# Fitting a nanobody to an acidic edge of dUTP diphosphatase

How does a binder grip a surface crowded with carboxylates? Water already solvates them well, so any group that displaces it must offer something in return. That is the problem at this site on dUTP diphosphatase from Actinomycetota, where acidic loops flank a short strand beside a helix bearing basic residues. All structures and binding effects here come from computer modelling, not measurement.

Target sequence: MHPGDAGFDLRCCEDFSLAAGDRMAVPTGIAVAIPEGHCGLVLPRSGLAARHGISVVNTPGLIDSGYRGEVRILLINHGDEDVAFEAGDRVAQLIVSPIPDIALVAVEQLGDTARGAGGLGSTGRR

Starting nanobody: QVQLQESGGGLVQPGGSLRLSCAASGRRSSRYELGWFRQAPGKGREFVASIRMSDGSTDYTDSVKGRFTISRDNAKNTMYLQMNNLKPEDTATYYCARIFVRIRDDDDGRYYHWGQGTQVTVSS

In silico complex, binder last:
């Protein structure tokens, strides 16, 4: 993946339909070799989400570097109309992301930070 | 997987009435649109009427307005087409259809899942 490329298109390999409110595992007919130290992230297409409410159930869909099976897209229709796709249609996108090499360490107490426990909800609060 | 089963076609004289039924089985949701289409001999399949099962909103082709009424019974998951004041030009095979938005990059279209069709013949 290069800085000039947004992500890789993921295309369905079969015709299918997706009823309003339903979800399905959509076959792509491909497998990918994600480099060690990285993961794949399956993301919805913004146009499908905006126009039709089509998303990915588990967005971002995580692909481990060791996975060699078919990439399947867990598509969901949050819209109010039934939709249909043909084989070869773009249904999602894939990006590859580096994974940090960190370890979680259990401690009795967390150390203080400048932010502390202050990172809270959406309301402004006065 | 919704399956469509049509019934109610037949032979009727001009000015008569028929009621077509389309039972949709296999789904629990009322979030879909059903329609009636017809195909006369030597012609393409044309839209007649549609109903959104969720809110009951309807659409009709001009040639049937005031004569045909589409309706639903959500308890039976069934759509009906009441056809009154039938004319010889209404003779056709009538198809129930489930209507889908066909998603495309350049424009959206329609995709239909068709029933088997039922014959309506209007003749003296």
């Amino acid at each position: 993946m290069h800085p000039g490329d947004a992500g890789f298109d993921l295309r369905c390999c079969e015709d299918f339909s997706l009823a309003a409110g339903d979800r399905m595992a959509v076959p792509t007919g491909i497998a990918v070799a994600i480099p060690e130290g990285h993961c794949g992230l399956v993301l919805p297409r913004s146009g499908l989400a905006a126009r039709h409410g089509i998303s990915v159930v588990n967005t971002p869909g995580l692909i481990d570097s060791g996975y060699r099976g078919e990439v399947r897209i867990l598509l969901i229709n949050h819209g109010d109309e039934d939709v249909a796709f043909e084989a070869g249609d773009r249904v999602a996108q894939l990006i590859v992301s580096p994974i940090p090499d960190i370890a979680l360490v259990a401690v009795e107490q967390l150390g203080d930070t400048a932010r502390g426990a202050g990172g809270l909800g959406s309301t402004g609060r006065r | 997987q919704v399956q469509l089963q049509e019934s109610g076609g037949g032979l009727v004289q001009p000015g008569g009435s028929l009621r077509l039924s389309c039972a949709a089985s296999g789904r629990r949701s009322s979030r879909y649109e059903l329609g009636w289409f017809r195909q006369a001999p030597g012609k393409g399949r044309e839209f007649v009427a549609s109903i959104r099962m969720s809110d009951g909103s309807t659409d009709y082709t001009d040639s049937v307005k005031g004569r045909f009424t589409i309706s639903r019974d959500n308890a039976k998951n069934t759509m009906y087409l009441q056809m009154n004041n039938l004319k010889p030009e209404d003779t056709a095979t009538y198809y129930c259809a489930r209507i889908f938005v066909r998603i495309r990059d350049d424009d959206d279209g329609r995709y239909y899942h068709w029933g088997q069709g039922t014959q309506v013949t209007v003749s003296s």

In the starting model, the binder's CDR3 runs along target residues D82 to E86, pairing backbone to backbone through V101 and I103. CDR1 reaches toward the target's A20 and D22. Every edit is to the binder, and each mutant is built on the current lead.

## CDR3 and its neighbours along the target strand

The first mutant carries R102->Y and R104->K, a change predicted to reduce affinity. R102 had formed a salt bridge with the target's E86, while R104 only grazed target R51. The mutant cannot be placed reliably, so the lost charge pair is a plausible cause and no more. The starting design remains the current lead.

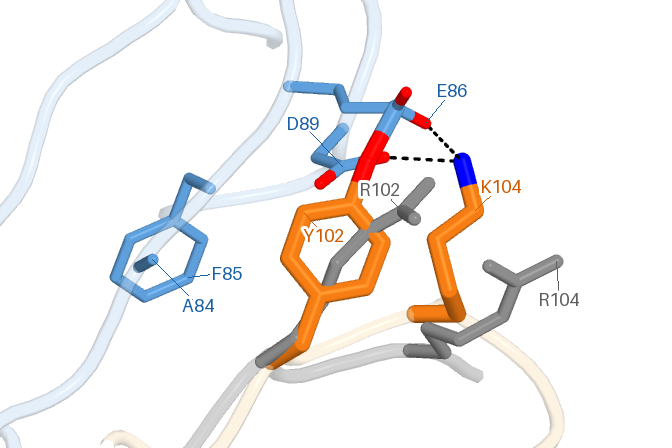
R102->Y and R104->K near target A84, F85, E86 and D89, with old side chains gray, new ones orange and target residues blue. In every panel, a dashed line is a polar contact in that particular model; the discussion ignores those that don't recur across predictions.

Y32->L with Y111->S is computed to be favorable, and both edits are kept. Position 32 brushes target D82 either way, and serine gives up most of the tyrosine's packing against target A84. Elsewhere, binder S29 gains a hydrogen bond to target D82 and binder R31 settles against target E81. Smaller side chains may let CDR1 seat better.

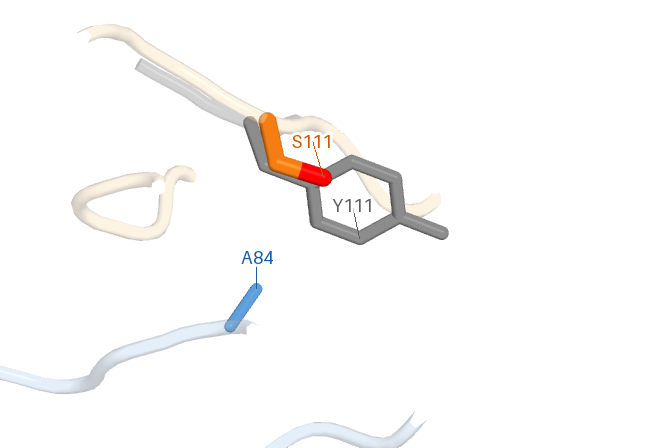
Y111->S beside target A84.

With R102->N and D105->E, modelled affinity declines relative to the current lead. Asparagine loses the arginine's salt bridges to target E86 and D89, and the longer acid at 105 leaves target R45 and R90 for R51. Binder R104 picks up D89, but binder D108 loses its bridge to R51 and binder D107 comes close to the like-charged E86. The original charge pairing seems the better match.

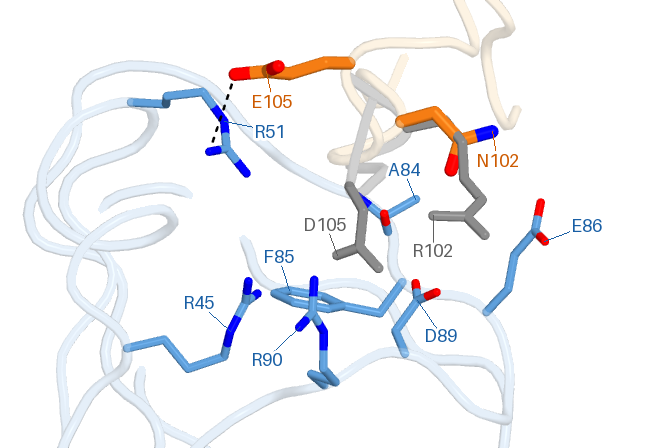
R102->N and D105->E among target R45, R51, E86, D89 and R90.

Given L32->Q, R98->Q and S111->L, we would expect diminished binding. Position 32 stays marginal, but Q98 cannot replace the arginine's salt bridge to target D82. Leucine restores packing against target A84, apparently too little to compensate, and the mutant is dropped.

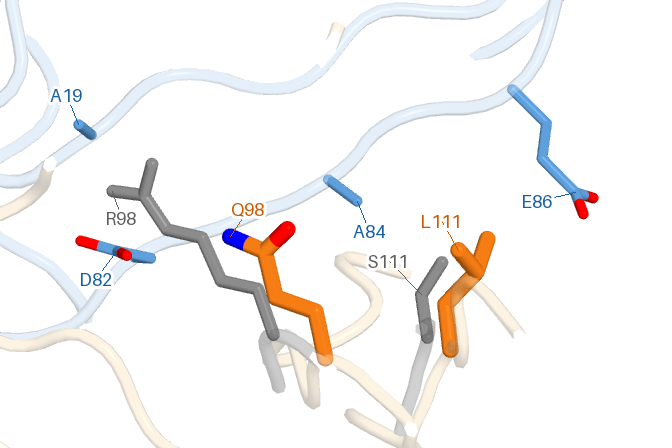
R98->Q and S111->L with target A19, D82, A84 and E86.

The combination of R27->L, F100->Y and I103->V is predicted to be affinity-reducing. Y100 and V103 keep their predecessors' partners, so the visible losses lie in CDR1: position 27 no longer pairs with target D22, and S29 loses its hydrogen bond to target D82. The cost cannot be assigned to any one edit.

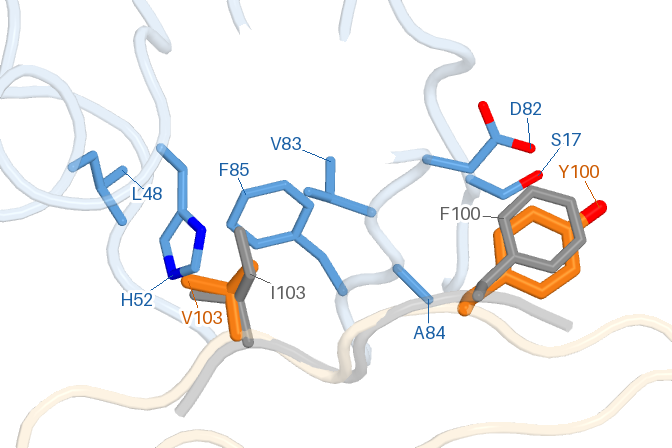
I103->V and F100->Y against target S17, H52 and D82 to F85.

## CDR1 and the acidic loops

For S30->R with D107->G, the prediction is favorable, and this mutant becomes the current lead. Serine hardly reached target A20, whereas arginine is long enough to hydrogen-bond to the backbone of target G79. Position 107 has no stable partner before or after, though removing an acid near an acidic surface could help. The gain comes even though binder R104 and D108 lose their bonds to target R51.

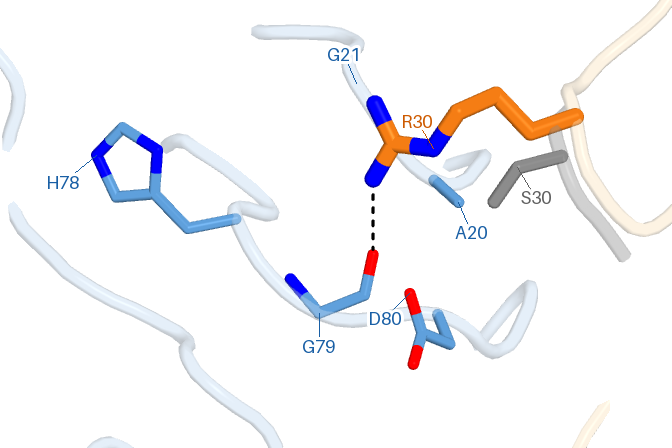
S30->R near target A20, G21 and H78 to D80.

In silico, R27->N, R31->N and R52->N together improve affinity over the current lead, and all are carried forward. N27 lets go of target D22, and N52 loses a glancing contact with target E81. N31 trades salt bridges to target D80 and E81 for a hydrogen bond to the D80 backbone, while binder R30 now pairs its backbone with that of target A20. A closer backbone fit may be worth more here than extra positive charge.

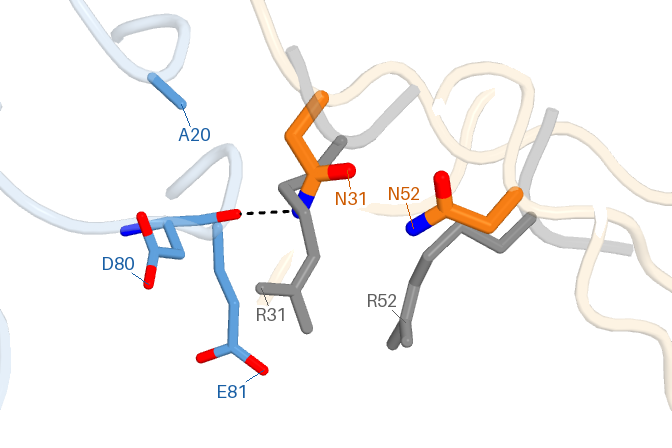
R31->N and R52->N with target A20, D80 and E81.

With R28->G and R30->W, binding is expected to be greatly diminished. Glycine has no side chain to rest on target D22. Tryptophan keeps none of R30's hold on the target, which took in A20, the backbone of H78 and G79, and a salt bridge to D80. Binder S29 also loses target D82, suggesting that this stretch of CDR1 has come loose.

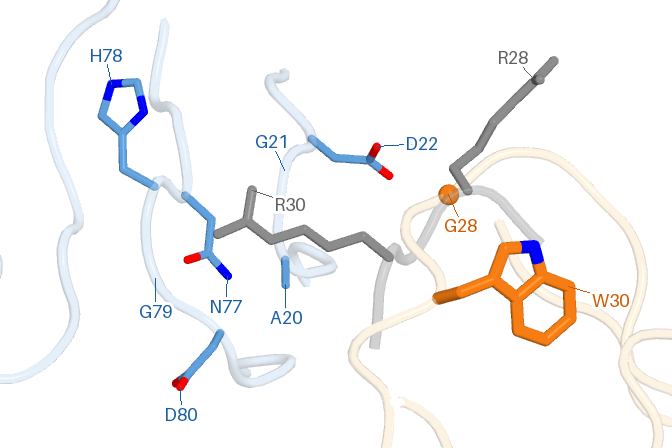
R30->W and R28->G beside target A20 to D22 and N77 to D80.

## The paired backbones and their flanks

S29->G with V101->E is modelled as a strongly affinity-reducing change. S29 had hydrogen-bonded to target D82, and V101 had leaned on target E81 while pairing with the backbone of D82 and A84. No trustworthy pose emerges for the mutant. A reasonable inference is that the new carboxylate is repelled by the target's acids, while glycine removes a useful hydroxyl.

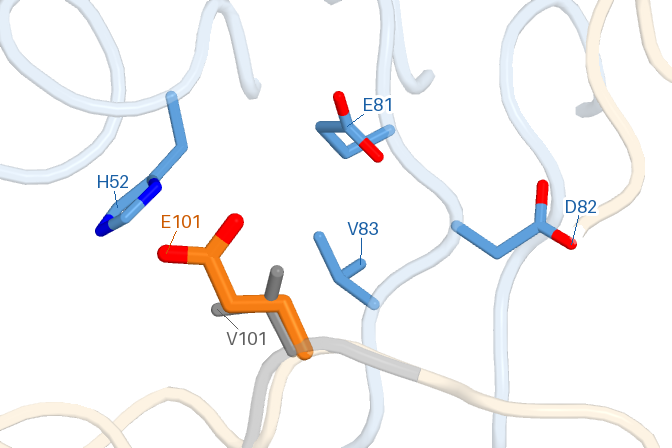
V101->E amid target H52, E81, D82 and V83.

I103->V with D108->E comes out unfavorable in the calculation. Valine again retains the isoleucine's contacts, but E108 merely rests against target H52, where aspartate made a hydrogen bond. The extra methylene may spoil that geometry, and the current lead stands.

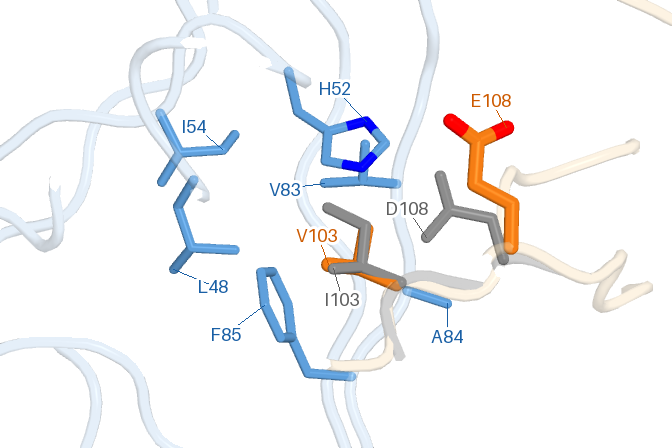
I103->V and D108->E near target L48, H52 and V83 to F85.

For N31->H, L32->F and R98->K, predicted affinity falls far below that of the current lead. Lysine preserves the salt bridge to target D82, and F32 remains peripheral. H31, however, loses the hydrogen bond to the target's D80 backbone, and neighbouring R30 loses target A20 and H78. The bulkier rings may push CDR1 out of position.

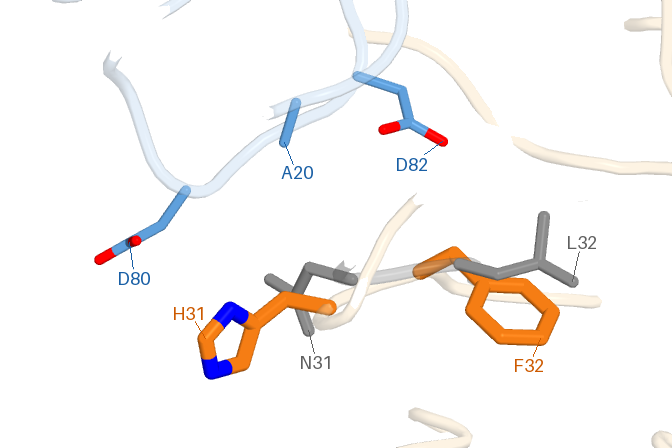
N31->H and L32->F with target A20, D80 and D82.

Given F100->L and I103->V, the model expects improved binding, and both edits join the current lead. Leucine still covers target D82, V83 and A84, though it no longer reaches S17. Valine keeps the packing against target H52, V83 and F85 and the backbone bond to A84. These contacts do not explain the gain, and since I103->V also appeared in losing mutants, it cannot be called beneficial by itself.

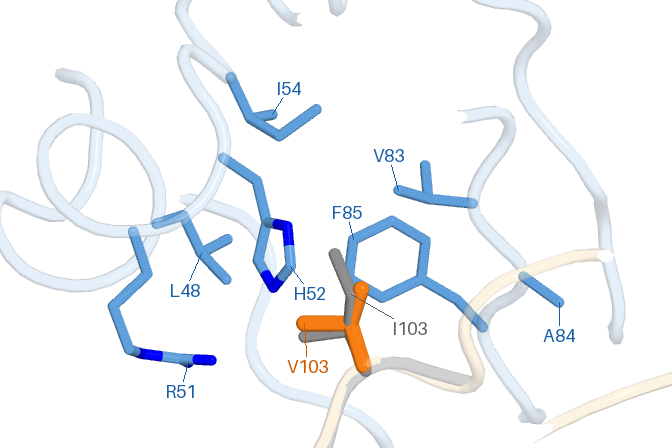
I103->V among target L48, H52 and V83 to F85.

## Contacts across CDR1 and CDR3

R30->W with V103->P is predicted to be highly unfavorable. Tryptophan again finds no lasting contact where arginine tied the target's loops together. Proline packs much as valine did, but has no amide hydrogen to donate to target A84. The losses spread, with binder R28 and V101 lifting off target D22 and E81, and binder N31 losing its hydrogen bond to target D80.

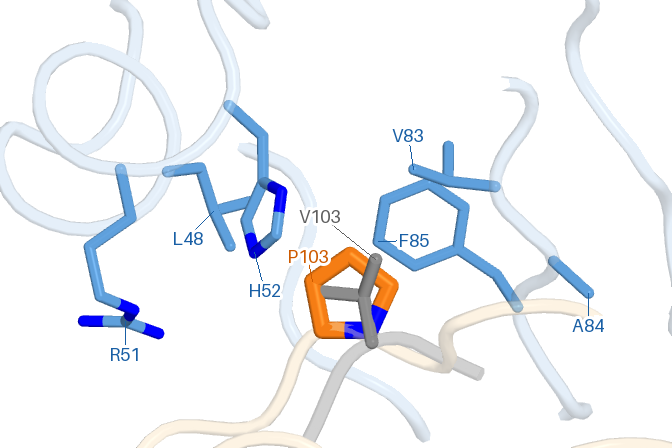
V103->P against target H52, V83, A84 and F85.

With R28->Q and L100->H, computed affinity drops steeply relative to the current lead. Glutamine loses both the packing and the salt bridge with target D22. Histidine touches the same residues as leucine, although a polar ring may be less at home over target V83 and A84. Neither edit is kept.

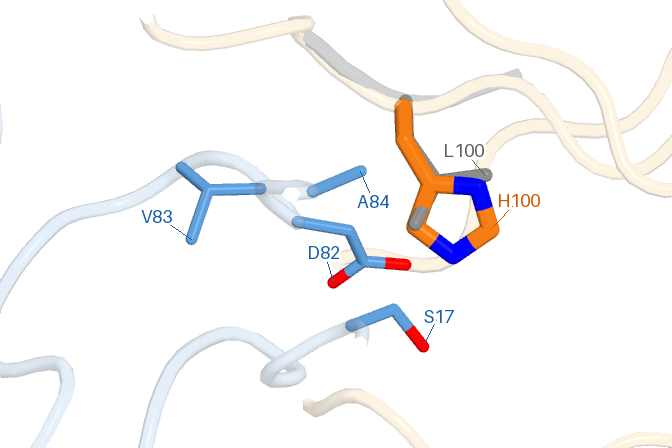
L100->H over target S17, D82, V83 and A84.

Given R28->Y and R30->H, we would expect much weaker binding. Tyrosine leaves target D22 and only skims A19 and D82, while histidine holds none of R30's partners. Binder N27 finds a hydrogen bond to D22 and binder S29 rests on target A20, but these seem poor substitutes for the reach and charge of the arginines.

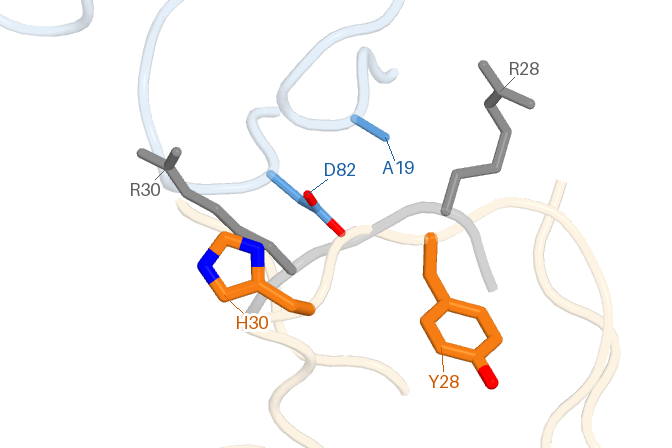
R30->H and R28->Y near target A19 and D82, with the old binder laid onto the new pose.

## The whole interface

The best design is the mutant that introduced F100->L with I103->V. It also carries Y32->L, Y111->S, S30->R, D107->G, R27->N, R31->N and R52->N. It is predicted to bind far better than the starting nanobody, and its interface is modelled with confidence.

Final sequence: QVQLQESGGGLVQPGGSLRLSCAASGNRSRNLELGWFRQAPGKGREFVASINMSDGSTDYTDSVKGRFTISRDNAKNTMYLQMNNLKPEDTATYYCARILVRVRDDGDGRSYHWGQGTQVTVSS

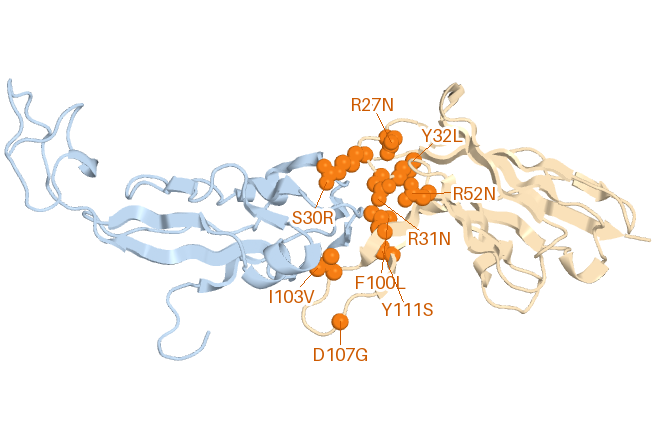
The final complex, with the target pale blue, the binder pale orange and side chains that differ from the start as orange spheres.

Because the edits always came in groups, preferences at single positions are inferences. In CDR1, the predictions favor arginine at 28 for target D22, and at 30 for target D80 and the surrounding backbone. Small hydrogen-bonding residues, S29 and N31, suit the positions beside them, while the arginines at 27, 31 and 52 appear dispensable.

In CDR3, they favor compact aliphatic side chains at 100, 101 and 103, with the backbone free to pair with target D82 and A84. Around that core, charges are best matched locally: R98 to target D82, R102 to target E86 and D89, D105 to target R45 and R90, and D108 to target R51 and H52. A small residue appears sufficient at 111.

The predictions argue against replacing R28, R30 or R102, crowding positions 30 to 32 with rings, or lengthening the aspartates at 105 and 108. Along the strand, they disfavor histidine at 100, an acid at 101 and proline at 103.